Scientist: The target is UPF0200 protein DRJ47_03850 from Thermoprotei, possibly just one domain of it: MKRCLLVVLVGLPGAGKSIIGEVAQERGYVRVTMGDVIREELSRRGLDLTRENMLRLARELRKTFGNDIVARLTVKKIEKMFSMISDNVLKLLIDGVRSPREYEYFKNFASKAPSAKTIILAVHASPKTRFKRLVERGRVDDPHTWEEFCERDKEELGFGIGEVIALADYMIINERKSIEDLKREANELFELIEGEYFEDTG

The starting binder is a nanobody, numbered sequentially along its chain: EVQLVESGGGLVQPGGSLRLSCAASGYTRGIFATGWYRQAPGKGREFVAAIIRGGKTDYADSVKGRFTISRDNSKNTVYLQMNSLRAEDTAVYYCAASGNIFIYWDYWGQGTQVTVSS

Modelled complex:
Amino acid sequence: MKRCLLVVLVGLPGAGKSIIGEVAQERGYVRVTMGDVIREELSRRGLDLTRENMLRLARELRKTFGNDIVARLTVKKIEKMFSMISDNVLKLLIDGVRSPREYEYFKNFASKAPSAKTIILAVHASPKTRFKRLVERGRVDDPHTWEEFCERDKEELGFGIGEVIALADYMIINERKSIEDLKREANELFELIEGEYFEDTG
Amino acid sequence: EVQLVESGGGLVQPGGSLRLSCAASGYTRGIFATGWYRQAPGKGREFVAAIIRGGKTDYADSVKGRFTISRDNSKNTVYLQMNSLRAEDTAVYYCAASGNIFIYWDYWGQGTQVTVSS
């Protein structure tokens, strides 16, 4: 059977997960984005892919089917794709886990699969730094004031992401670093994670 | 980032054949799926074929048995062999790629014109 390495990437908005995601993609990780479960369902319903619709649908699904519904649907997608590939090794970057319950679902999935392992990789930066980055990025749905930023952080923390970050196996501190230094550090960390995984399962 | 460049389009008579190529560059090792779409004038973009990592393929009903998608990993290139071409196959053909298991096409080429005309 194939070996599967699941790296669960967590961090509050503005921490710099996208840069880490790029490094992972260059190393051959396939992305698994939990938000895309919501986009897939919106498309099925013929609804526009707006932030408002995504938030509303996510809230409705969790209210109707439980807080772990998005994780359950994501794991079902992974299982389907895993059965369809012939690669001996599948490396997945899981983005969008925001609660301990969601993480446990991926962990439990991995515990049932031969030669599968789950790692939490957290990316952190101070609130002041994250706010500055989000303002400079300036997307329509990003906070533009400190008050909006704090409200968004409170919402994310309310999902339980703080516990997932605190229990991470590895953490990258993205503070006072160049993009080049961050990418180098991330590459070294992925090399470490992959080396340990292949040693343990090989 | 992934960049996709299509080639192989052109003018062909009904019943003829063409082979389209989609060469990928950049962060190509993370590509999970590559596919072809086409768009005829005045129409929406239509799925043609896709191939995922590991070789599984999917085709639109309108092209099954006539078109074959394949992948050469050593060249980071996906091919669409189009046989028994018909006038209704006339379109701009676009290559697309996804680095996500939810196949949302994150990357698109600029397209190559295929014209089937006597």
């Amino acid at each position: 059977m194939k070996r599967c390495l699941l790296v669960v990437l967590v961090g509050l908005p503005g921490a710099g997960k996208s840069i880490i995601g790029e490094v992972a993609q260059e190393r051959g990780y396939v992305r698994v984005t939990m938000g895309d479960v919501i986009r897939e369902e919106l498309s099925r319903r013929g609804l526009d892919l707006t932030r408002e619709n995504m938030l509303r649908l996510a809230r409705e699904l969790r209210k109707t089917f439980g807080n772990d519904i998005v994780a359950r649907l994501t794991v079902k997608k992974i299982e389907k794709m895993f059965s369809m590939i012939s690669d001996n090794v599948l490396k997945l970057l899981i983005d969008g886990v925001r609660s301990p319950r969601e993480y446990e679902y991926f962990k439990n999935f991995a515990s049932k699969a031969p030669s599968a392992k789950t790692i939490i990789l957290a990316v952190h930066a101070s609130p002041k730094t994250r706010f500055k980055r989000l303002v400079e990025r300036g997307r329509v749905d990003d906070p533009h004031t400190w008050e909006e930023f704090c409200e968004r952080d409170k919402e994310e923390l309310g999902f339980g992401i703080g516990e997932v970050i605190a229990l991470a196996d590895y953490m990258i501190i993205n503070e006072r670093k160049s993009i080049e230094d961050l990418k180098r550090e991330a590459n070294e960390l992925f090399e470490l994670i992959e080396g340990e995984y292949f040693e343990d399962t090989g | 980032e992934v960049q996709l460049v299509e080639s192989g389009g052109g003018l062909v008579q009904p019943g003829g054949s063409l082979r389209l190529s989609c060469a990928a560059s950049g962060y190509t090792r993370g590509i999970f799926a590559t596919g072809w779409y086409r768009q005829a004038p005045g129409k929406g973009r239509e799925f043609v074929a896709a191939i995922i990592r590991g070789g599984k393929t999917d085709y639109a009903d309108s092209v099954k048995g006539r078109f074959t998608i394949s992948r050469d990993n050593s060249k980071n290139t996906v091919y669409l062999q189009m046989n028994s071409l018909r006038a209704e196959d006339t379109a701009v053909y676009y290559c697309a790629a996804s680095g996500n298991i939810f196949i949302y096409w994150d990357y698109w080429g600029q397209g190559t014109q295929v014209t089937v005309s006597s």

Where do they meet?

Colleague: On the target's V30–T33 strand, the surrounding helices bearing Q25, E26, D36, R39, K77 and M81, and a loop around S86. These structures and binding effects are all computed, with no binder made or tested. Each round is compared with the working design, the best so far.

Scientist: Could F32→H with Y107→W cost the binder some of its grip?

Colleague: Yes, the predicted grip loosens sharply. In CDR1, F32 rests against target V30 and M81, while binder Y107 hydrogen-bonds to target Q25. The variant has no reliable modelled placement. Polar histidine may suit that greasy patch poorly, and tryptophan lacks tyrosine's hydroxyl, but their effects can't be separated.

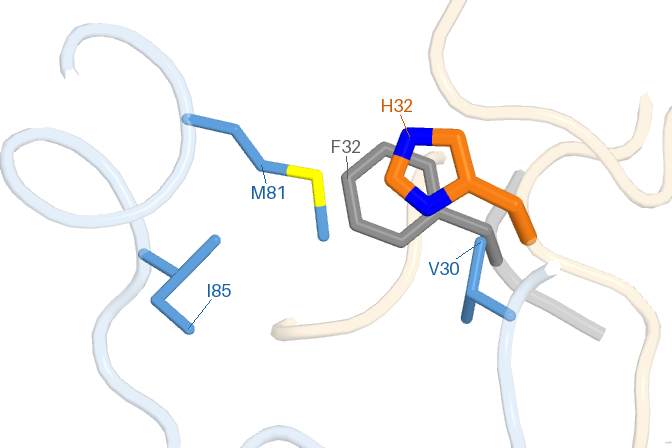
F32→H beside target V30, M81 and I85, with the old side chain gray, the new one orange and target residues blue. Dashes in these pictures mark polar contacts in a single prediction; the text goes by what most predictions agree on, which may be fewer bonds.

Scientist: Does I101→V with F102→G do anything to binding at all?

Colleague: Yes, it greatly weakens predicted binding. In CDR3, I101 touches target V30, V32, K77 and I78, and F102 covers target D36, V37, E40, T74 and K77. Trimming one and removing the other's side chain probably strips away much buried surface, though the variant's position is too uncertain to show new contacts.

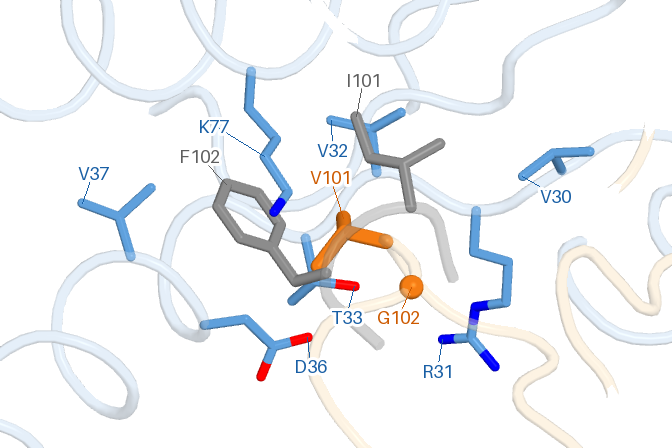
I101→V and F102→G, laid onto the earlier design's pose, near target V30, V32, V37 and K77.

Scientist: Is I52→R worth synthesizing if my goal is tighter binding?

Colleague: No, it is predicted to bind far worse. I52, in CDR2, lies against target M84. A long, charged arginine may fit badly there, but that is inference, since no dependable arrangement of the complex emerges.

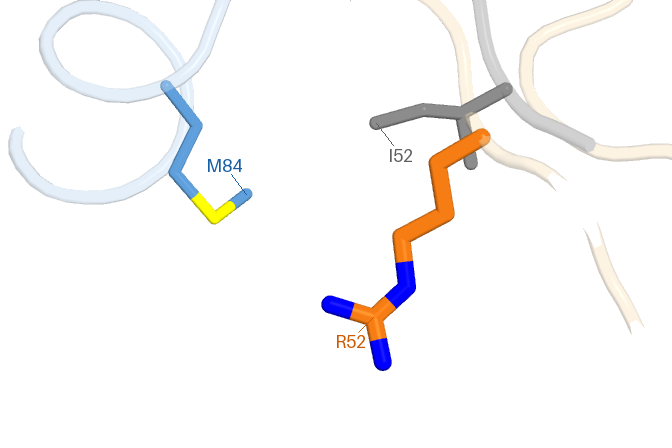
I52→R beside target M84.

Scientist: If the binder carried K56→H, would binding get stronger?

Colleague: No, it is expected to stay about the same. Lysine and histidine both lean on target M84 from CDR2, so either seems adequate. The starting sequence remains the working design.

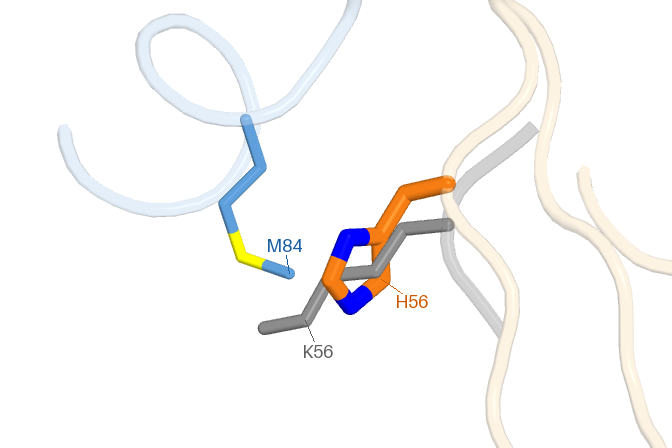
K56→H beside target M84.

Scientist: Does Y104→R help or hurt?

Colleague: It helps predicted binding and enters the working design. In CDR3, tyrosine lies against target D36 and R39. Arginine forms a salt bridge with D36, though it brings its positive charge near R39. Binder F102 also gains contact with target T33, while binder G54 loses its hydrogen bond to target S86. The benefit could come from the bridge or from shedding an awkward ring.

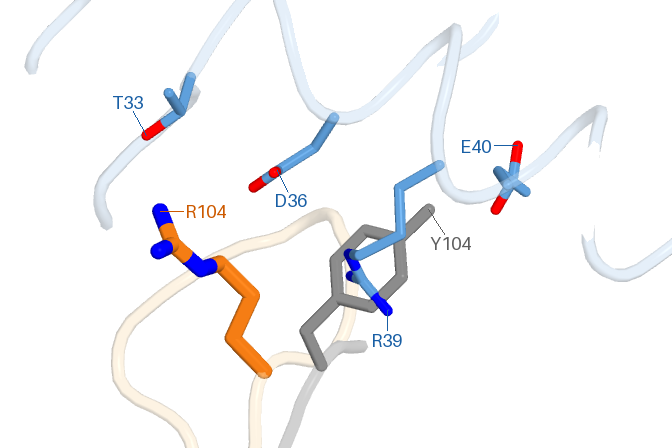
Y104→R among target T33, D36, R39 and E40.

Scientist: Say what R104→Q does to the interaction.

Colleague: Nothing notable; the modelled interaction holds. Glutamine only grazes target D36 and R39, and binder N100 and F102 lose their contacts with target T33. The salt bridge therefore looks dispensable, perhaps because repulsion from R39 disappears with it. R104 stays.

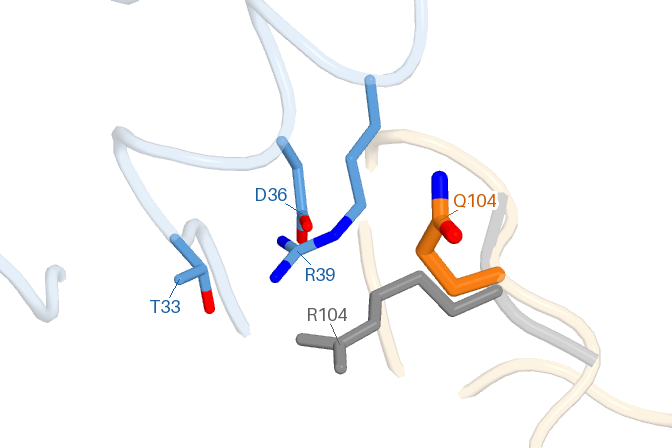
R104→Q near target T33, D36 and R39.

Scientist: Could G30→R loosen the binder's hold?

Colleague: Yes, the computed hold loosens. G30, in CDR1, makes a backbone-to-backbone hydrogen bond with target Q25. Arginine trades that for contact with Q25 and a salt bridge to target E26. Binder Y107 also loses its bond to Q25, and binder R29 gains contacts with target R27 but approaches the like-charged target K91. Glycine may allow a close backbone fit that the bridge cannot make up for.

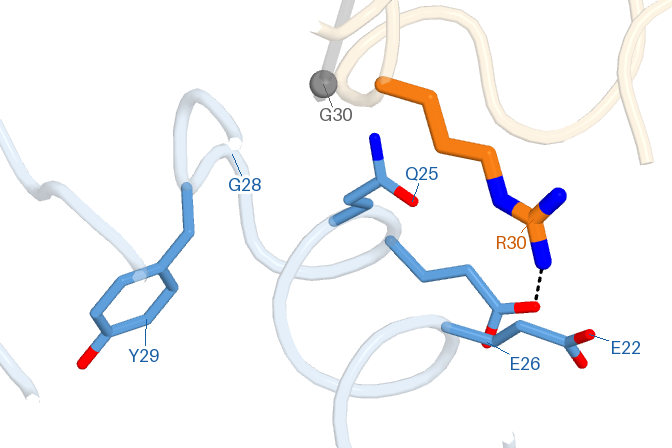
G30→R near target E22, Q25 and E26.

Scientist: Does Y27→D with I103→V affect binding at all?

Colleague: Yes, it weakens it in the prediction. In CDR1, Y27 rests on target E26; aspartate keeps the contact but puts two negative charges together. Neither residue at binder position 103 touches the target steadily, and binder R53 loses packing against target D87. Repulsion is a plausible cause, though the pair leaves that unproven.

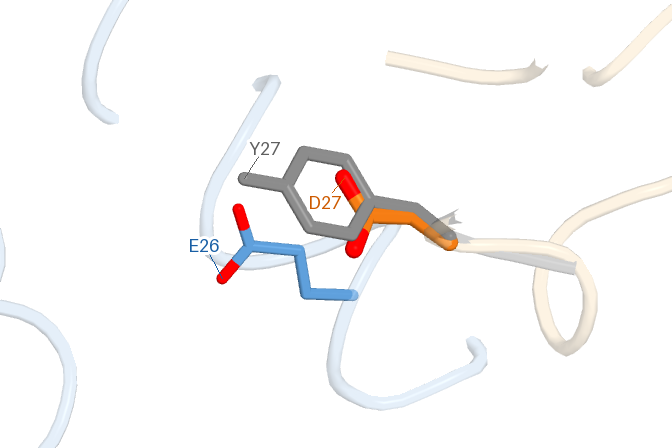
Y27→D beside target E26.

Scientist: Would R104→L be worth making for tighter binding?

Colleague: Yes, likely so: predicted binding improves, and L104 joins the working design. Leucine gives up the salt bridge and nestles against target D36 and R39. Even charged residues have carbon stretches that a nonpolar side chain can cover, which may explain the gain.

The wider interface shifts too. Binder Y27 gains a hydrogen bond to target E22, F32 reaches target I85, and R53 swaps its salt bridge with target D87 for a bond to the target G28 backbone. Binder N100 and F102 lose their contacts with target T33.

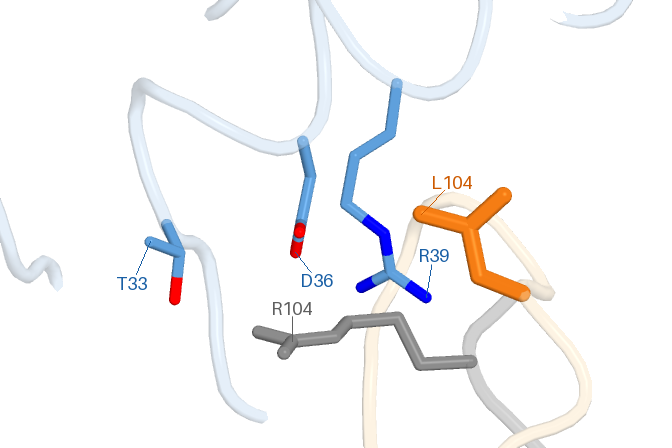
R104→L near target T33, D36 and R39.

Scientist: With F102→V and L104→M, would binding get stronger?

Colleague: No, it is expected to weaken greatly. Valine still touches target D36, E40 and K77 but misses V37 and T74. Methionine keeps target R39 and lets go of D36. Binder D106 also loses a salt bridge to R39, and I103 a contact with target M81. Coverage thins at both replaced positions, so neither takes the blame alone.

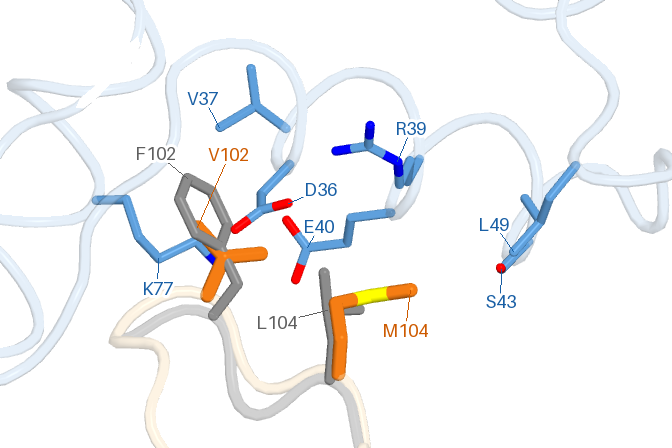
F102→V and L104→M among target D36, V37, R39, E40 and K77.

Scientist: Does F32→I help or hurt?

Colleague: It hurts, by prediction. Isoleucine keeps target V30 and M81 but falls short of I85. Nearby, binder Y27 loses target E22 and G30 loses its backbone bond to target Q25, although binder R53 regains its bridge to target D87. Being hydrophobic seems insufficient here; the ring's reach and shape probably help seat CDR1.

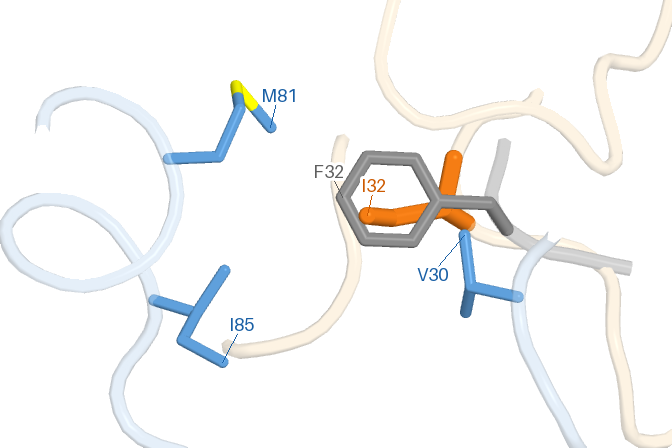
F32→I against target V30, M81 and I85.

Scientist: Say what K56→H does now that L104 is in place.

Colleague: Again nothing notable in the computed interaction. Histidine touches target M84 just as lysine does. Binder Y27 loses its hydrogen bond to target E22 without evident cost, suggesting that bond matters little by itself. K56 stays.

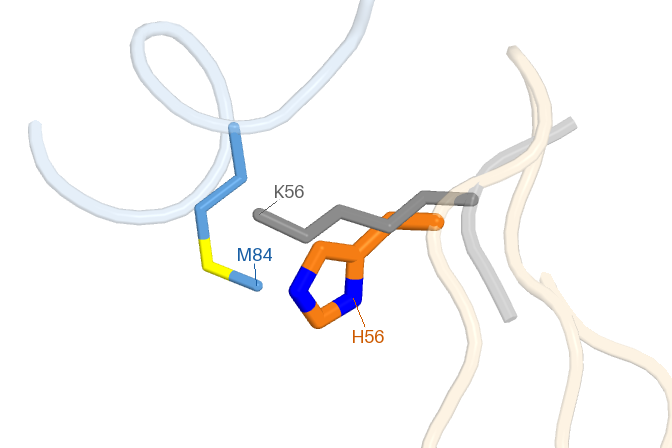
K56→H next to target M84.

Scientist: Could R29→K with G99→D cost some grip?

Colleague: No, the predicted grip tightens, and both replacements enter the working design. Binder K29 touches target E26 as arginine does. In CDR3, D99 retains glycine's backbone bond to target R31, then adds a salt bridge to R31 and a hydrogen bond to target Q25. Those additions offer a likely explanation, but neither replacement is assessed alone.

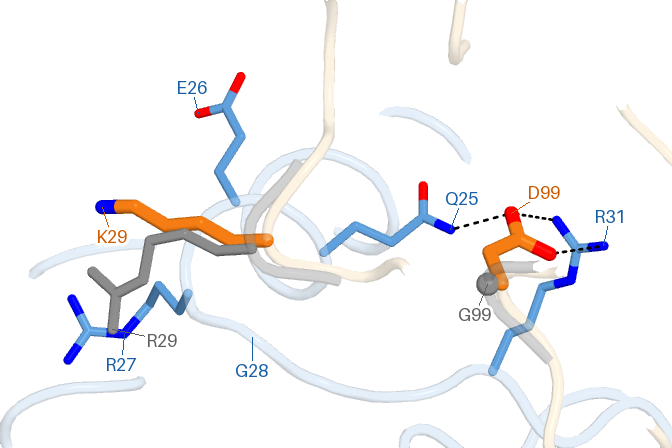
R29→K and G99→D near target Q25, E26 and R31.

Scientist: Does F102→Y make any difference to binding?

Colleague: Yes, it weakens modelled binding. Tyrosine still covers target D36, V37, E40 and K77, and hydrogen-bonds to T74 where phenylalanine simply rests against it. Meanwhile, binder I103 loses target M81. The hydroxyl may nudge the loop out of place, or cost more to pull from water than its bond repays.

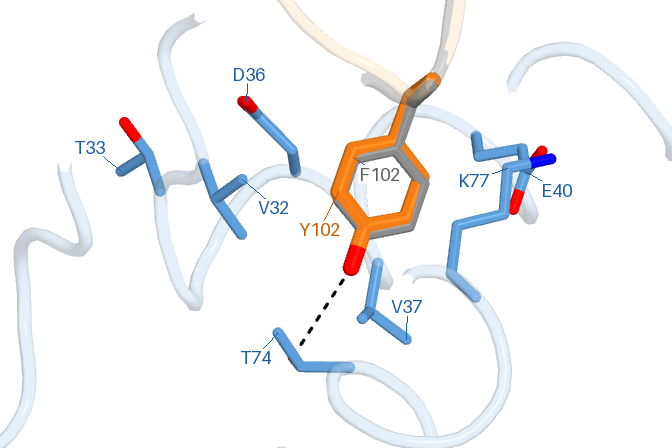
F102→Y among target D36, V37, E40, T74 and K77.

Scientist: Is a variant with Y27→N and F32→Y worth synthesizing?

Colleague: No, its predicted binding is far worse. Asparagine keeps target E26 but loses both the packing and the hydrogen bond with target E22. Tyrosine at binder position 32 keeps target V30 and M81 but loses I85, and binder I103 leaves M81. Both the shorter side chain and the added hydroxyl could contribute.

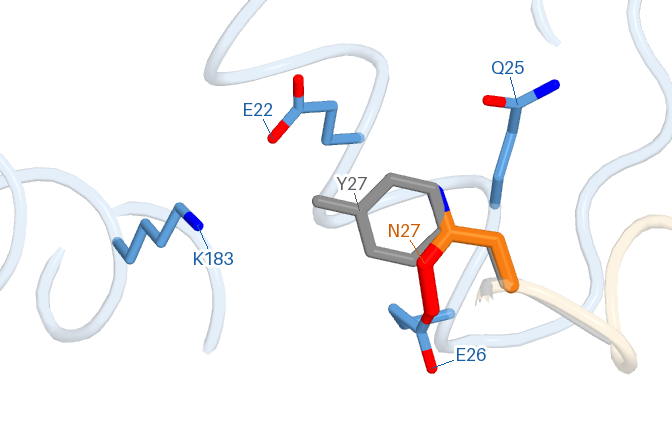
Y27→N near target E22, Q25 and E26.

Scientist: If the binder carried G54→F and D99→R, would it bind more strongly?

Colleague: No, a large weakening is predicted. In CDR2, phenylalanine touches target I85, N88 and L90, but glycine's backbone bond to target S86 is gone. Binder R99 keeps the backbone bond to target R31 while losing the salt bridge and the bond to target Q25. Binder Y27 and F32 also lose target E22 and I85, respectively. Charge reversal and added bulk are both suspects.

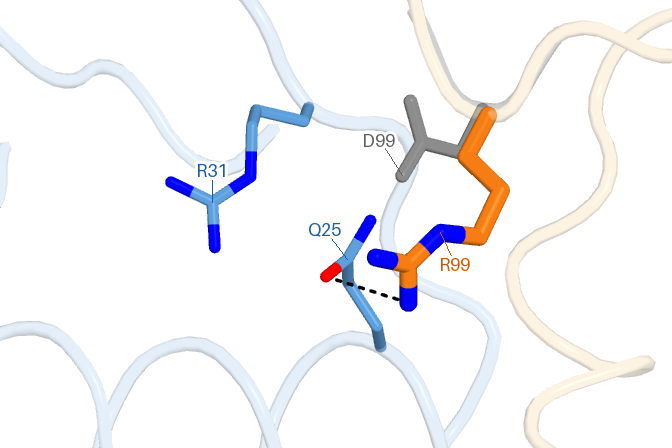
D99→R beside target Q25 and R31.

Scientist: Which design comes out best overall?

Colleague: The one carrying R29→K, G99→D and Y104→L. It is predicted to bind far better than the start, with moderate confidence in the modelled interface.

Its sequence is: EVQLVESGGGLVQPGGSLRLSCAASGYTKGIFATGWYRQAPGKGREFVAAIIRGGKTDYADSVKGRFTISRDNSKNTVYLQMNSLRAEDTAVYYCAASDNIFILWDYWGQGTQVTVSS

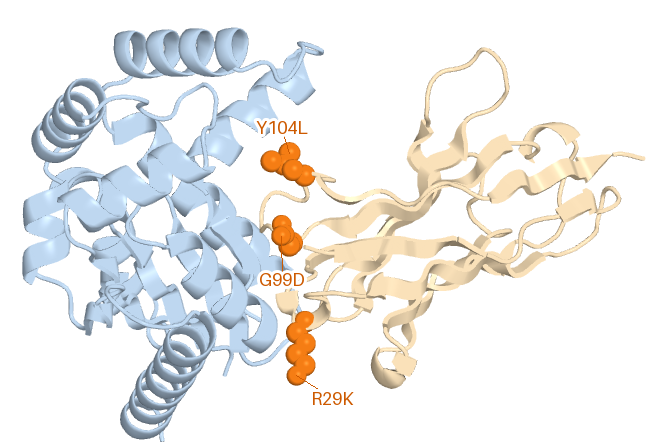
The whole final complex, with the target pale blue, the binder pale orange and side chains that differ from the start as orange spheres.

Scientist: So what does this target want from a binder?

Colleague: The predictions favor backbone pairing surrounded by well-fitted nonpolar side chains. Binder positions 99 and 101 bond to the target R31 backbone, with I101 covering target V30, V32 and M81. Phenylalanine is preferred at binder 32, over target V30, M81 and I85, and at 102, between target V37 and K77. Leucine does best at 104, against target D36 and R39.

Around that core, they favor aspartate at binder 99 facing target R31, judged only together with K29, and glycine at 30 for a close approach to target Q25. Keeping binder Y27, I52 and G54 looks prudent, though the evidence for 27 and 54 comes from paired replacements. Position 56 accepts lysine or histidine.

They disfavor isoleucine at binder 32, a hydroxyl on the ring at 102, and arginine at 30 or 52. Less certainly, they argue against shrinking 101 and 102 or placing like charges opposite target E26 and R31. A new salt bridge or hydrogen bond appears to be a poor trade here when it disturbs the surrounding fit.